Engineer: The target is a transposase IS200-like domain-containing protein: MNNQTMTEIYKNRYSAFNLHVHLVFITKYRKKILNDLHHKYFSEYVAEICKDFDAELKECNGEADHVHMLIQYPPTVQLSKLVNNLKSVTSRRMRNEFLDLRGSYAKPVLWSRSYFAGSCGGASLDIIKNYIQNQQG

The starting binder is a nanobody, numbered sequentially along its chain: QVQLAETGGGLVQPGGARTLSCAASESISSMLAVGWYRQAPGKPRELVAEIFPSGFKEYGDSLKGRFTISRDNAANTVNLQMNNLAPEDTALYYCNAFVLEDAAVRSYWGQGTQVTVSS

Predicted starting complex, target first:
Amino acid sequence: MNNQTMTEIYKNRYSAFNLHVHLVFITKYRKKILNDLHHKYFSEYVAEICKDFDAELKECNGEADHVHMLIQYPPTVQLSKLVNNLKSVTSRRMRNEFLDLRGSYAKPVLWSRSYFAGSCGGASLDIIKNYIQNQQG
Amino acid sequence: QVQLAETGGGLVQPGGARTLSCAASESISSMLAVGWYRQAPGKPRELVAEIFPSGFKEYGDSLKGRFTISRDNAANTVNLQMNNLAPEDTALYYCNAFVLEDAAVRSYWGQGTQVTVSS
């Protein structure tokens, strides 16, 4: 488990950064279809995608109708591209892995078109981290 | 704490129309989503419609075309226009707000307003 505080400055070869985004994806039609196993696989898929973007998933959890992520990313990442990739790839992989999710919709969808994205830093990061860690236990 | 108050329910004739209104104690424009759900006796609660901060709207699968959701930021209300009502639309209609509070995502419900379509 990564115990680094969110106030730490991350560095790569040429830059120092401390950029975080708080993302919420909502199931299409707000259906209450996500269970604990779905959240486990979702967080694993998100962690893999984040590595492809030189980003790091810091926290991930949710309820039956949404997922909740805290992601650290470098300034070279276009946030809209990261989000679009997260939605597209997780929708496809989750629907391929779980028949109950695939059967929940007539079309090949999982997420609502809308999402929340908020920037954060400093003390607010600790507050966000605590809430995400405590969601659904 | 967000408090939601639904109004506009009542008895309506088949084929009739009705507008439901949801007044919120906090600014609707700052919420992640605000919408309407309904629950008929013996059935699970289902999404009717919801509206997002961008103005984007989503409707339940079988309800698009007859129902229209809108937001009135000045009145701080979310309204559901229901047209061509049928006995199958009889249900308790609930307002729901999906809110980000201190980084926690919270869901708040009103007490509901009954819509009854006489056969």
């Amino acid at each position: 488990m990564n115990n680094q505080t969110m106030t730490e400055i991350y560095k790569n070869r040429y830059s120092a950064f401390n950029l975080h985004v708080h993302l919420v994806f909502i199931t299409k039609y707000r259906k209450k279809i996500l269970n604990d196993l779905h959240h486990k696989y979702f967080s694993e898929y998100v962690a893999e995608i984040c590595k492809d973007f030189d980003a790091e998933l810091k926290e991930c959890n949710g309820e039956a109708d949404h997922v909740h992520m805290l992601i650290q990313y470098p300034p070279t990442v276009q946030l809209s591209k990261l989000v679009n990739n997260l939605k597209s790839v997780t929708s496809r992989r989750m629907r391929n892995e779980f028949l109950d999710l695939r059967g929940s919709y007539a079309k090949p969808v999982l997420w609502s078109r809308s999402y929340f994205a908020g920037s954060c830093g400093g003390a607010s990061l600790d507050i966000i981290k605590n809430y995400i860690q405590n969601q659904q236990g | 704490q967000v408090q939601l108050a639904e109004t506009g329910g009542g008895l309506v004739q088949p084929g009739g129309a009705r507008t439901l209104s949801c007044a919120a104690s906090e600014s609707i424009s700052s919420m992640l989503a605000v919408g309407w759900y309904r629950q008929a006796p013996g059935k699970p609660r289902e999404l009717v419609a919801e509206i997002f901060p961008s103005g984007f709207k989503e409707y339940g699968d079988s309800l698009k075309g007859r129902f229209t959701i809108s937001r009135d930021n000045a009145a701080n209300t979310v309204n559901l226009q229901m047209n061509n009502l049928a006995p199958e639309d009889t249900a308790l209609y609930y307002c729901n707000a999906f809110v980000l509070e201190d980084a926690a995502v919270r869901s708040y419900w009103g007490q509901g307003t009954q819509v009854t379509v006489s056969s």

Analyst: All structures and binding outcomes here are computed predictions, and none comes from an assay.

Engineer: Might the F98Y variant, altered in the binder's CDR3, be expected to bind more poorly?

Analyst: Yes, poorer binding is expected. The replacement adds a hydroxyl to the ring, but neither design has a reliable pose, so contacts cannot explain the loss. The start remains the baseline.

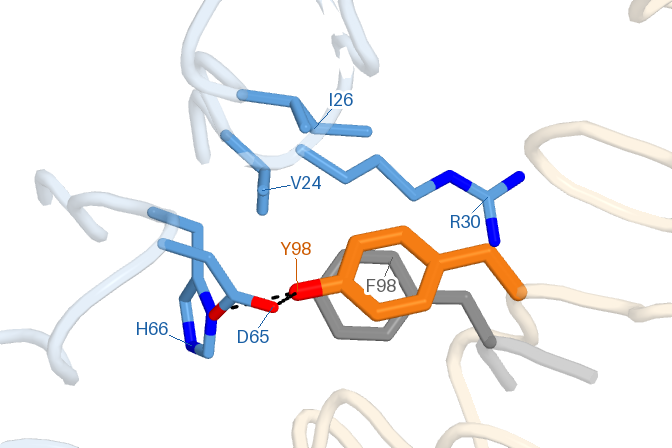
F98Y near target V24, I26, R30, D65 and H66, with the old side chain gray, the new one orange and target residues blue. Only one of the repeated predictions is pictured each time, with dashes for its possible hydrogen bonds; some don't hold up in repeat predictions, and the text doesn't count them.

Engineer: Does E50D+N96F, in CDR2 and CDR3, gain or lose affinity against the baseline?

Analyst: It loses predicted affinity and is dropped. One replacement shortens an acid, and the other trades an amide for a bulky ring. The pose is still uncertain, and neither can be blamed alone.

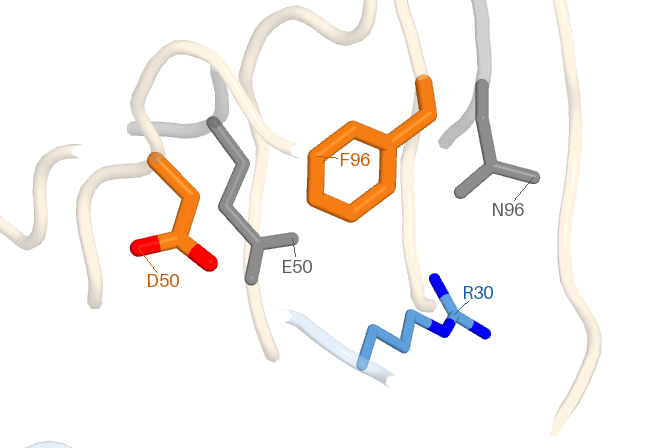
E50D+N96F with target R30.

Engineer: Is E50W a neutral change for binding?

Analyst: No, it's predicted to be detrimental, so binder E50 stays. A large indole takes the place of a charged group, but without a dependable pose the cause is unclear.

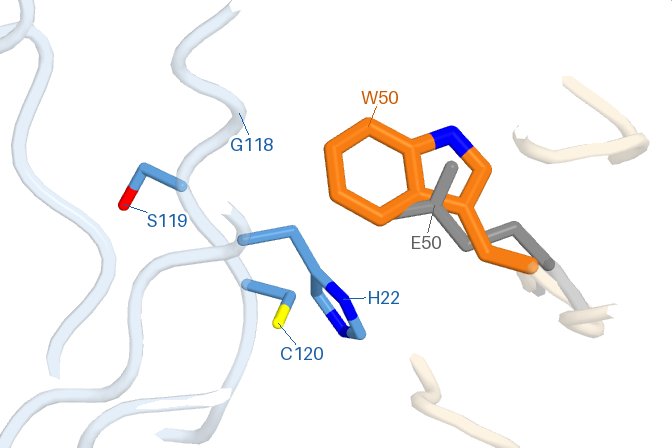
E50W with target H22, G118, S119 and C120, the old binder laid onto the new pose.

Engineer: Say whether E58N+F98E, in CDR2 and CDR3, raises binding.

Analyst: It doesn't; it lowers predicted binding and is discarded. CDR2 loses a negative charge, while CDR3 gains one at the cost of a ring. The placement remains unresolved, and the two effects cannot be separated.

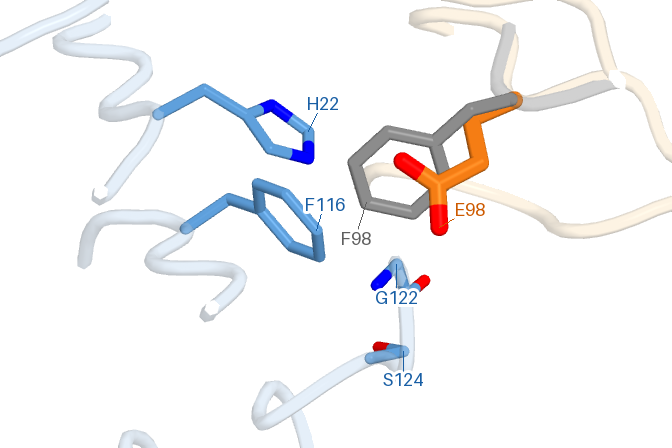
F98E with target H22, F116, G122 and S124, the old binder laid onto the new pose.

Engineer: Suppose F52L+F56W is introduced into CDR2. What happens to binding?

Analyst: It is expected to weaken. One phenylalanine becomes aliphatic and the other a larger aromatic, again with no trustworthy contacts to interpret. The baseline is still the start.

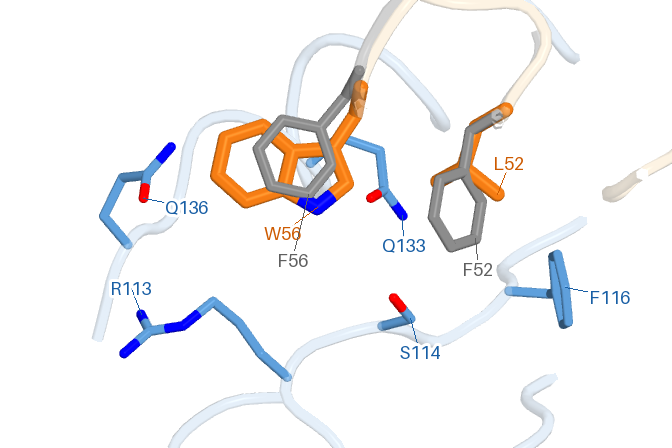
F52L+F56W with target R113, S114, F116, Q133 and Q136, the old binder laid onto the new pose.

Engineer: Is D102R, in CDR3, predicted to bind more strongly?

Analyst: Yes, it is, and it becomes the baseline. With this charge reversal, a credible pose emerges. Binder R102 only grazes target I127, however, so its direct contacts hardly explain the gain.

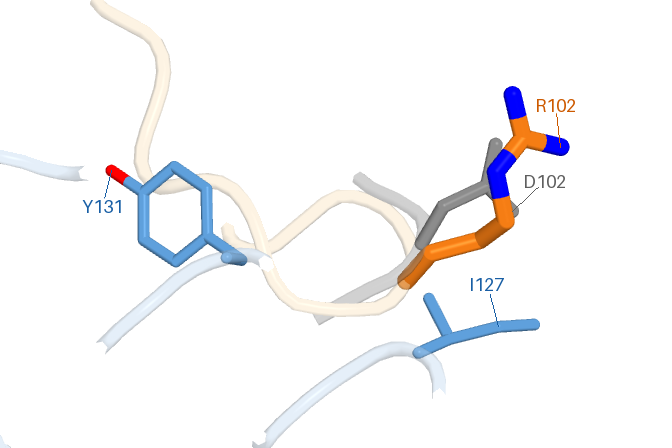
D102R with target I127 and Y131.

Engineer: Might F56Y+F98L, in CDR2 and CDR3, be expected to bind more poorly?

Analyst: No; it is predicted to bind better, and both replacements are kept. Binder F56 rests against target R113, while Y56 also reaches S114. Binder F98 meets target I26, R30 and H66, whereas the smaller L98 retains only I26.

Elsewhere, binder L32 gains contact with target V24, and binder E50 with target R30. Binder A103 leaves target I128 and Y131, and A104 also leaves Y131. The loops may be settling differently, though neither replacement earns the credit alone.

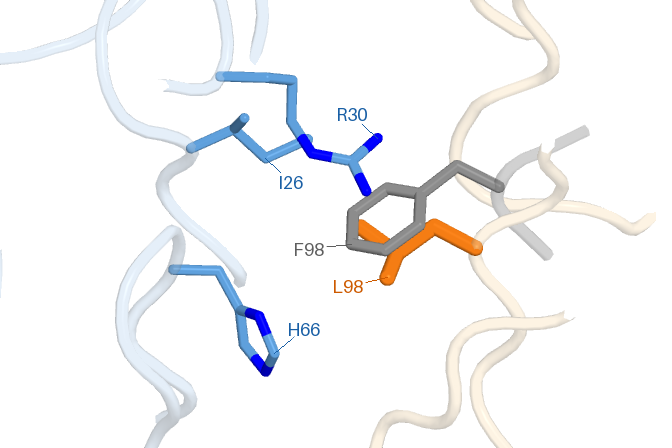
F98L with target I26, R30 and H66.

Engineer: Does A104R, in CDR3, gain or lose affinity?

Analyst: Neither; predicted affinity is conserved, and the baseline stands. Binder A104 brushes target H68, while R104 finds no lasting partner. Neighboring V105 picks up target V24, without a net benefit.

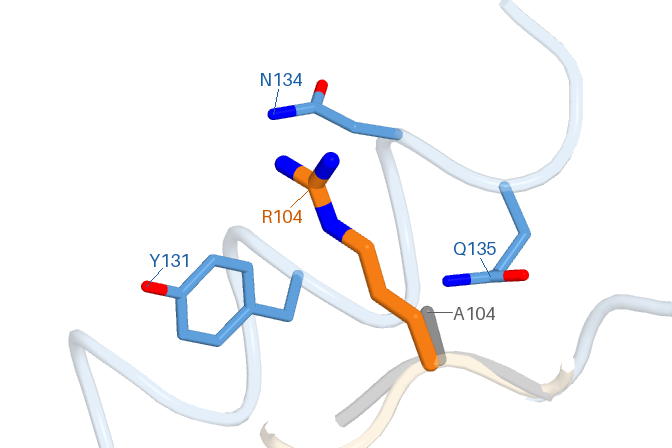
A104R with target Y131, N134 and Q135, the old binder laid onto the new pose.

Engineer: Is the reversion R102D neutral?

Analyst: No, it's detrimental in the predictions, so binder R102 stays. The arginine just skims target H22, and aspartate holds no steady contact. Both trials at this position favor arginine, perhaps through overall charge or loop shape.

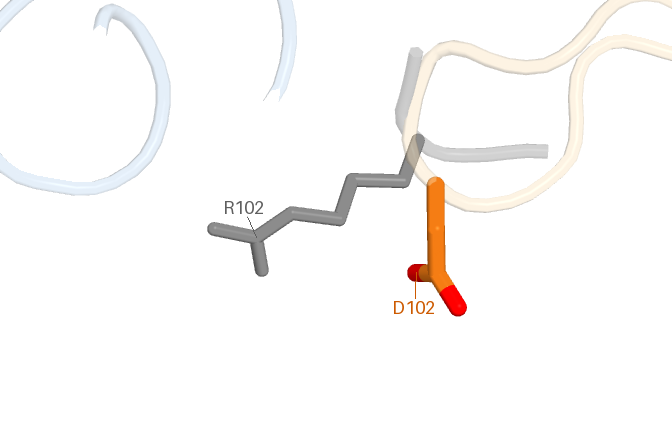
R102D, the old binder laid onto the new pose, with no target residue close enough to draw.

Engineer: Say whether R102D+S107E, both in CDR3, raises binding.

Analyst: It doesn't; predicted binding is flat, and the pair is not adopted. Binder D102 again lacks a partner. S107 has only a glancing contact with target R30, but E107 forms salt bridges with target R30 and K32, while lying near the like-charged D65. Binder Y37 loses its hydrogen bond to R30, and Y56 loses target S114.

Since R102D alone hurts on this baseline, S107E appears to compensate, plausibly through those salt bridges.

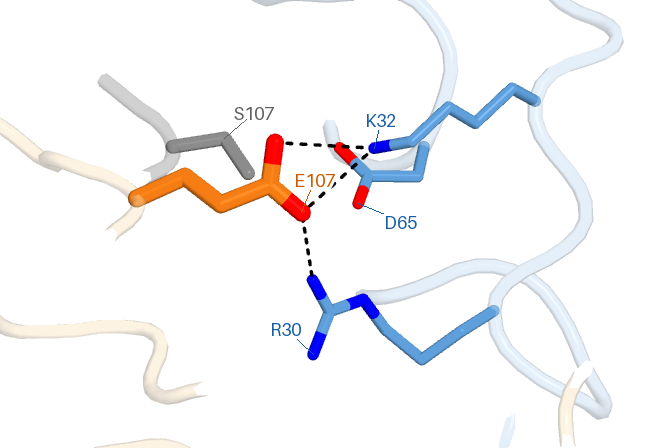
S107E with target R30, K32 and D65.

Engineer: Suppose L32I is introduced into CDR1. What happens?

Analyst: Binding is expected to improve, and I32 joins the baseline. Both isomers sit against target V24 and F116. Branching nearer the backbone may fit this hydrophobic patch better, though the unchanged partners leave that unproven.

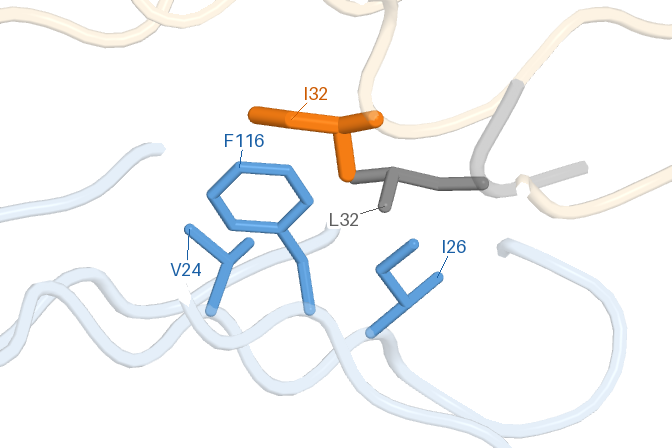
L32I with target V24, I26 and F116.

Engineer: Might V105D, in CDR3, be expected to bind more poorly?

Analyst: Yes, far poorer binding is expected, so valine stays. Binder V105 nestles against target H66 and H68, and with aspartate the binder no longer has a reliable pose. A likely reason is the cost of stripping water from a charged group where a nonpolar one fits.

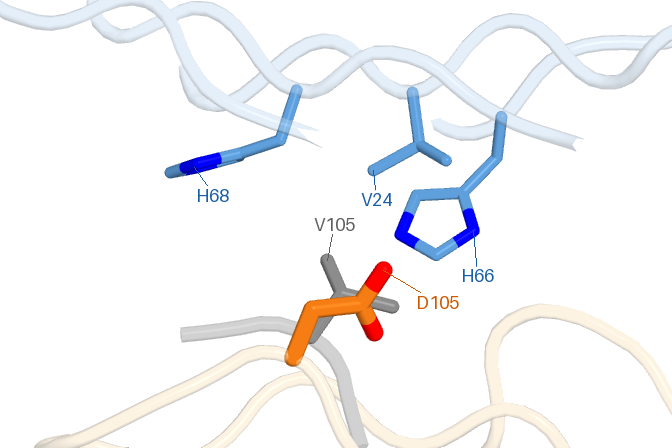
V105D with target V24, H66 and H68, the variant laid onto the earlier design's pose.

Engineer: On the current baseline, does A104R gain or lose affinity?

Analyst: It gains predicted affinity and is carried forward. Neither alanine nor arginine holds a steady target contact, while binder V105 again gains target V24. That contact also appears in the neutral A104R trial, so it cannot explain the gain by itself. The two baselines differ only by L32I, suggesting that the effect depends on context.

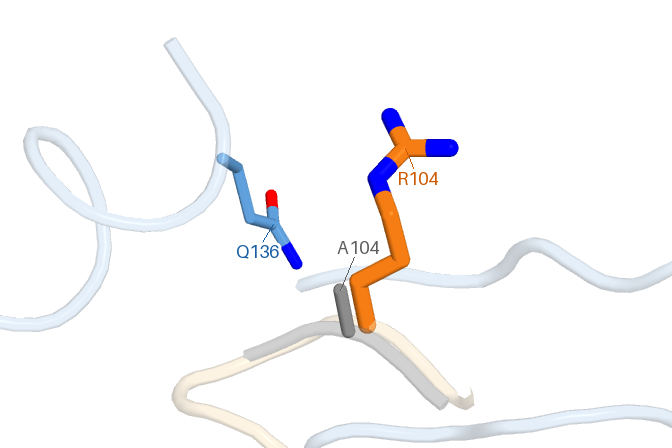
A104R with target Q136, the old binder laid onto the new pose.

Engineer: Is P53Q, in CDR2, neutral for binding?

Analyst: No, it's predicted to be beneficial, and it is kept. Binder P53 has no lasting contact, whereas Q53 lies against target F116. Binder F52 also gains target S112, and binder E58 hydrogen-bonds to the backbone of target Y29. Glutamine reaches farther, and removing proline may let the loop adjust.

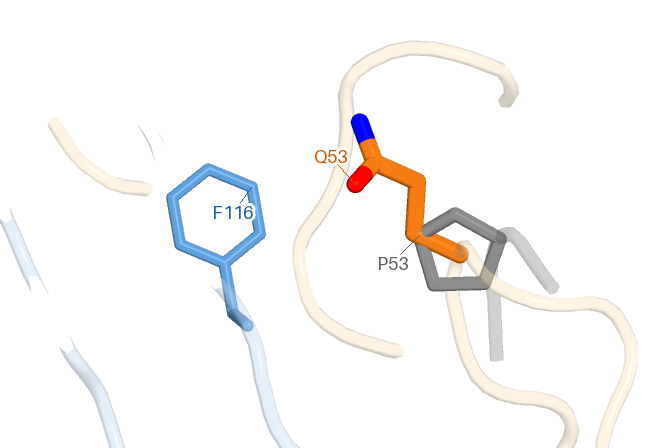
P53Q with target F116.

Engineer: Say whether A33L+S107E, in CDR1 and CDR3, raises binding.

Analyst: It does, by prediction, and both are retained. Binder A33 scarcely reaches target I26, while L33 presses against I26 and R30. Binder E107 turns serine's light touch on R30 into a salt bridge, though it sits near target D65. Binder Y37 loses its hydrogen bond and packing with R30, and L98 loses I26.

Fuller packing and charge pairing may outweigh those losses, but this trial isolates neither replacement.

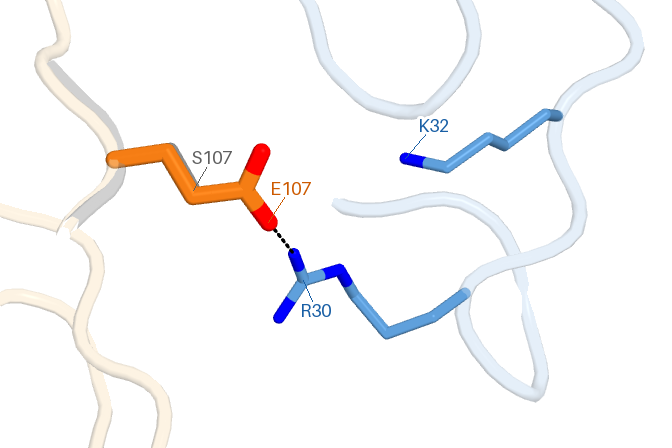
S107E with target R30 and K32.

Engineer: Which design is best overall?

Analyst: The one carrying L32I+A33L+P53Q+F56Y+F98L+D102R+A104R+S107E. It is predicted to bind far better than the start, with a confidently modelled interface: QVQLAETGGGLVQPGGARTLSCAASESISSMILVGWYRQAPGKPRELVAEIFQSGYKEYGDSLKGRFTISRDNAANTVNLQMNNLAPEDTALYYCNALVLERARVREYWGQGTQVTVSS

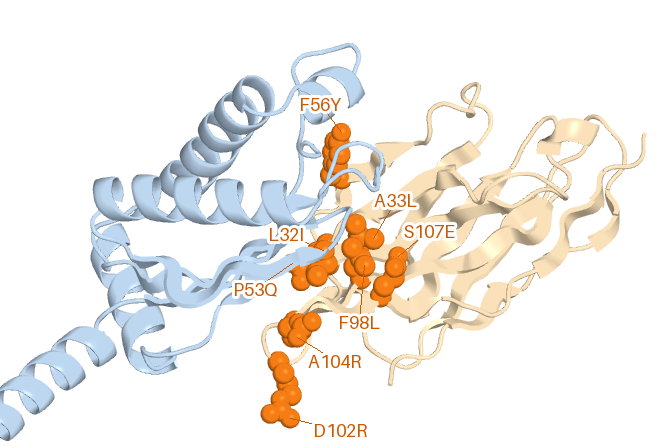
The final complex, target pale blue and binder pale orange, with side chains that differ from the start as orange spheres.

Engineer: What does this target want from a binder?

Analyst: The predictions favor nonpolar side chains over its strands. Binder I32 covers target V24 and F116, and binder L33 and F52 meet I26. Binder L100 lies on target H22, H68 and F116, and V105 on V24 and H66. Binder Q53, though polar, adds packing on F116.

At the target's basic loop, they favor acids supported by packing. Target R30 forms salt bridges with binder E50 and E107, hydrogen-bonds to N96, and contacts L33 and L98. Binder E58 pairs with target K28 and hydrogen-bonds to S112 and the backbone of Y29, a residue that the binder's framework L47 also meets. On the neighboring target loop, binder Y56 covers R113 and S114, and binder S54 hydrogen-bonds to S114.

The predictions also favor arginine at binder 102 and, depending on context, 104, although direct contacts explain neither. Above all, they argue against aspartate at 105. F98Y, E50W and the pairs E50D+N96F, E58N+F98E and F52L+F56W are also disfavored, but only on the evidence of the starting design, whose pose is uncertain.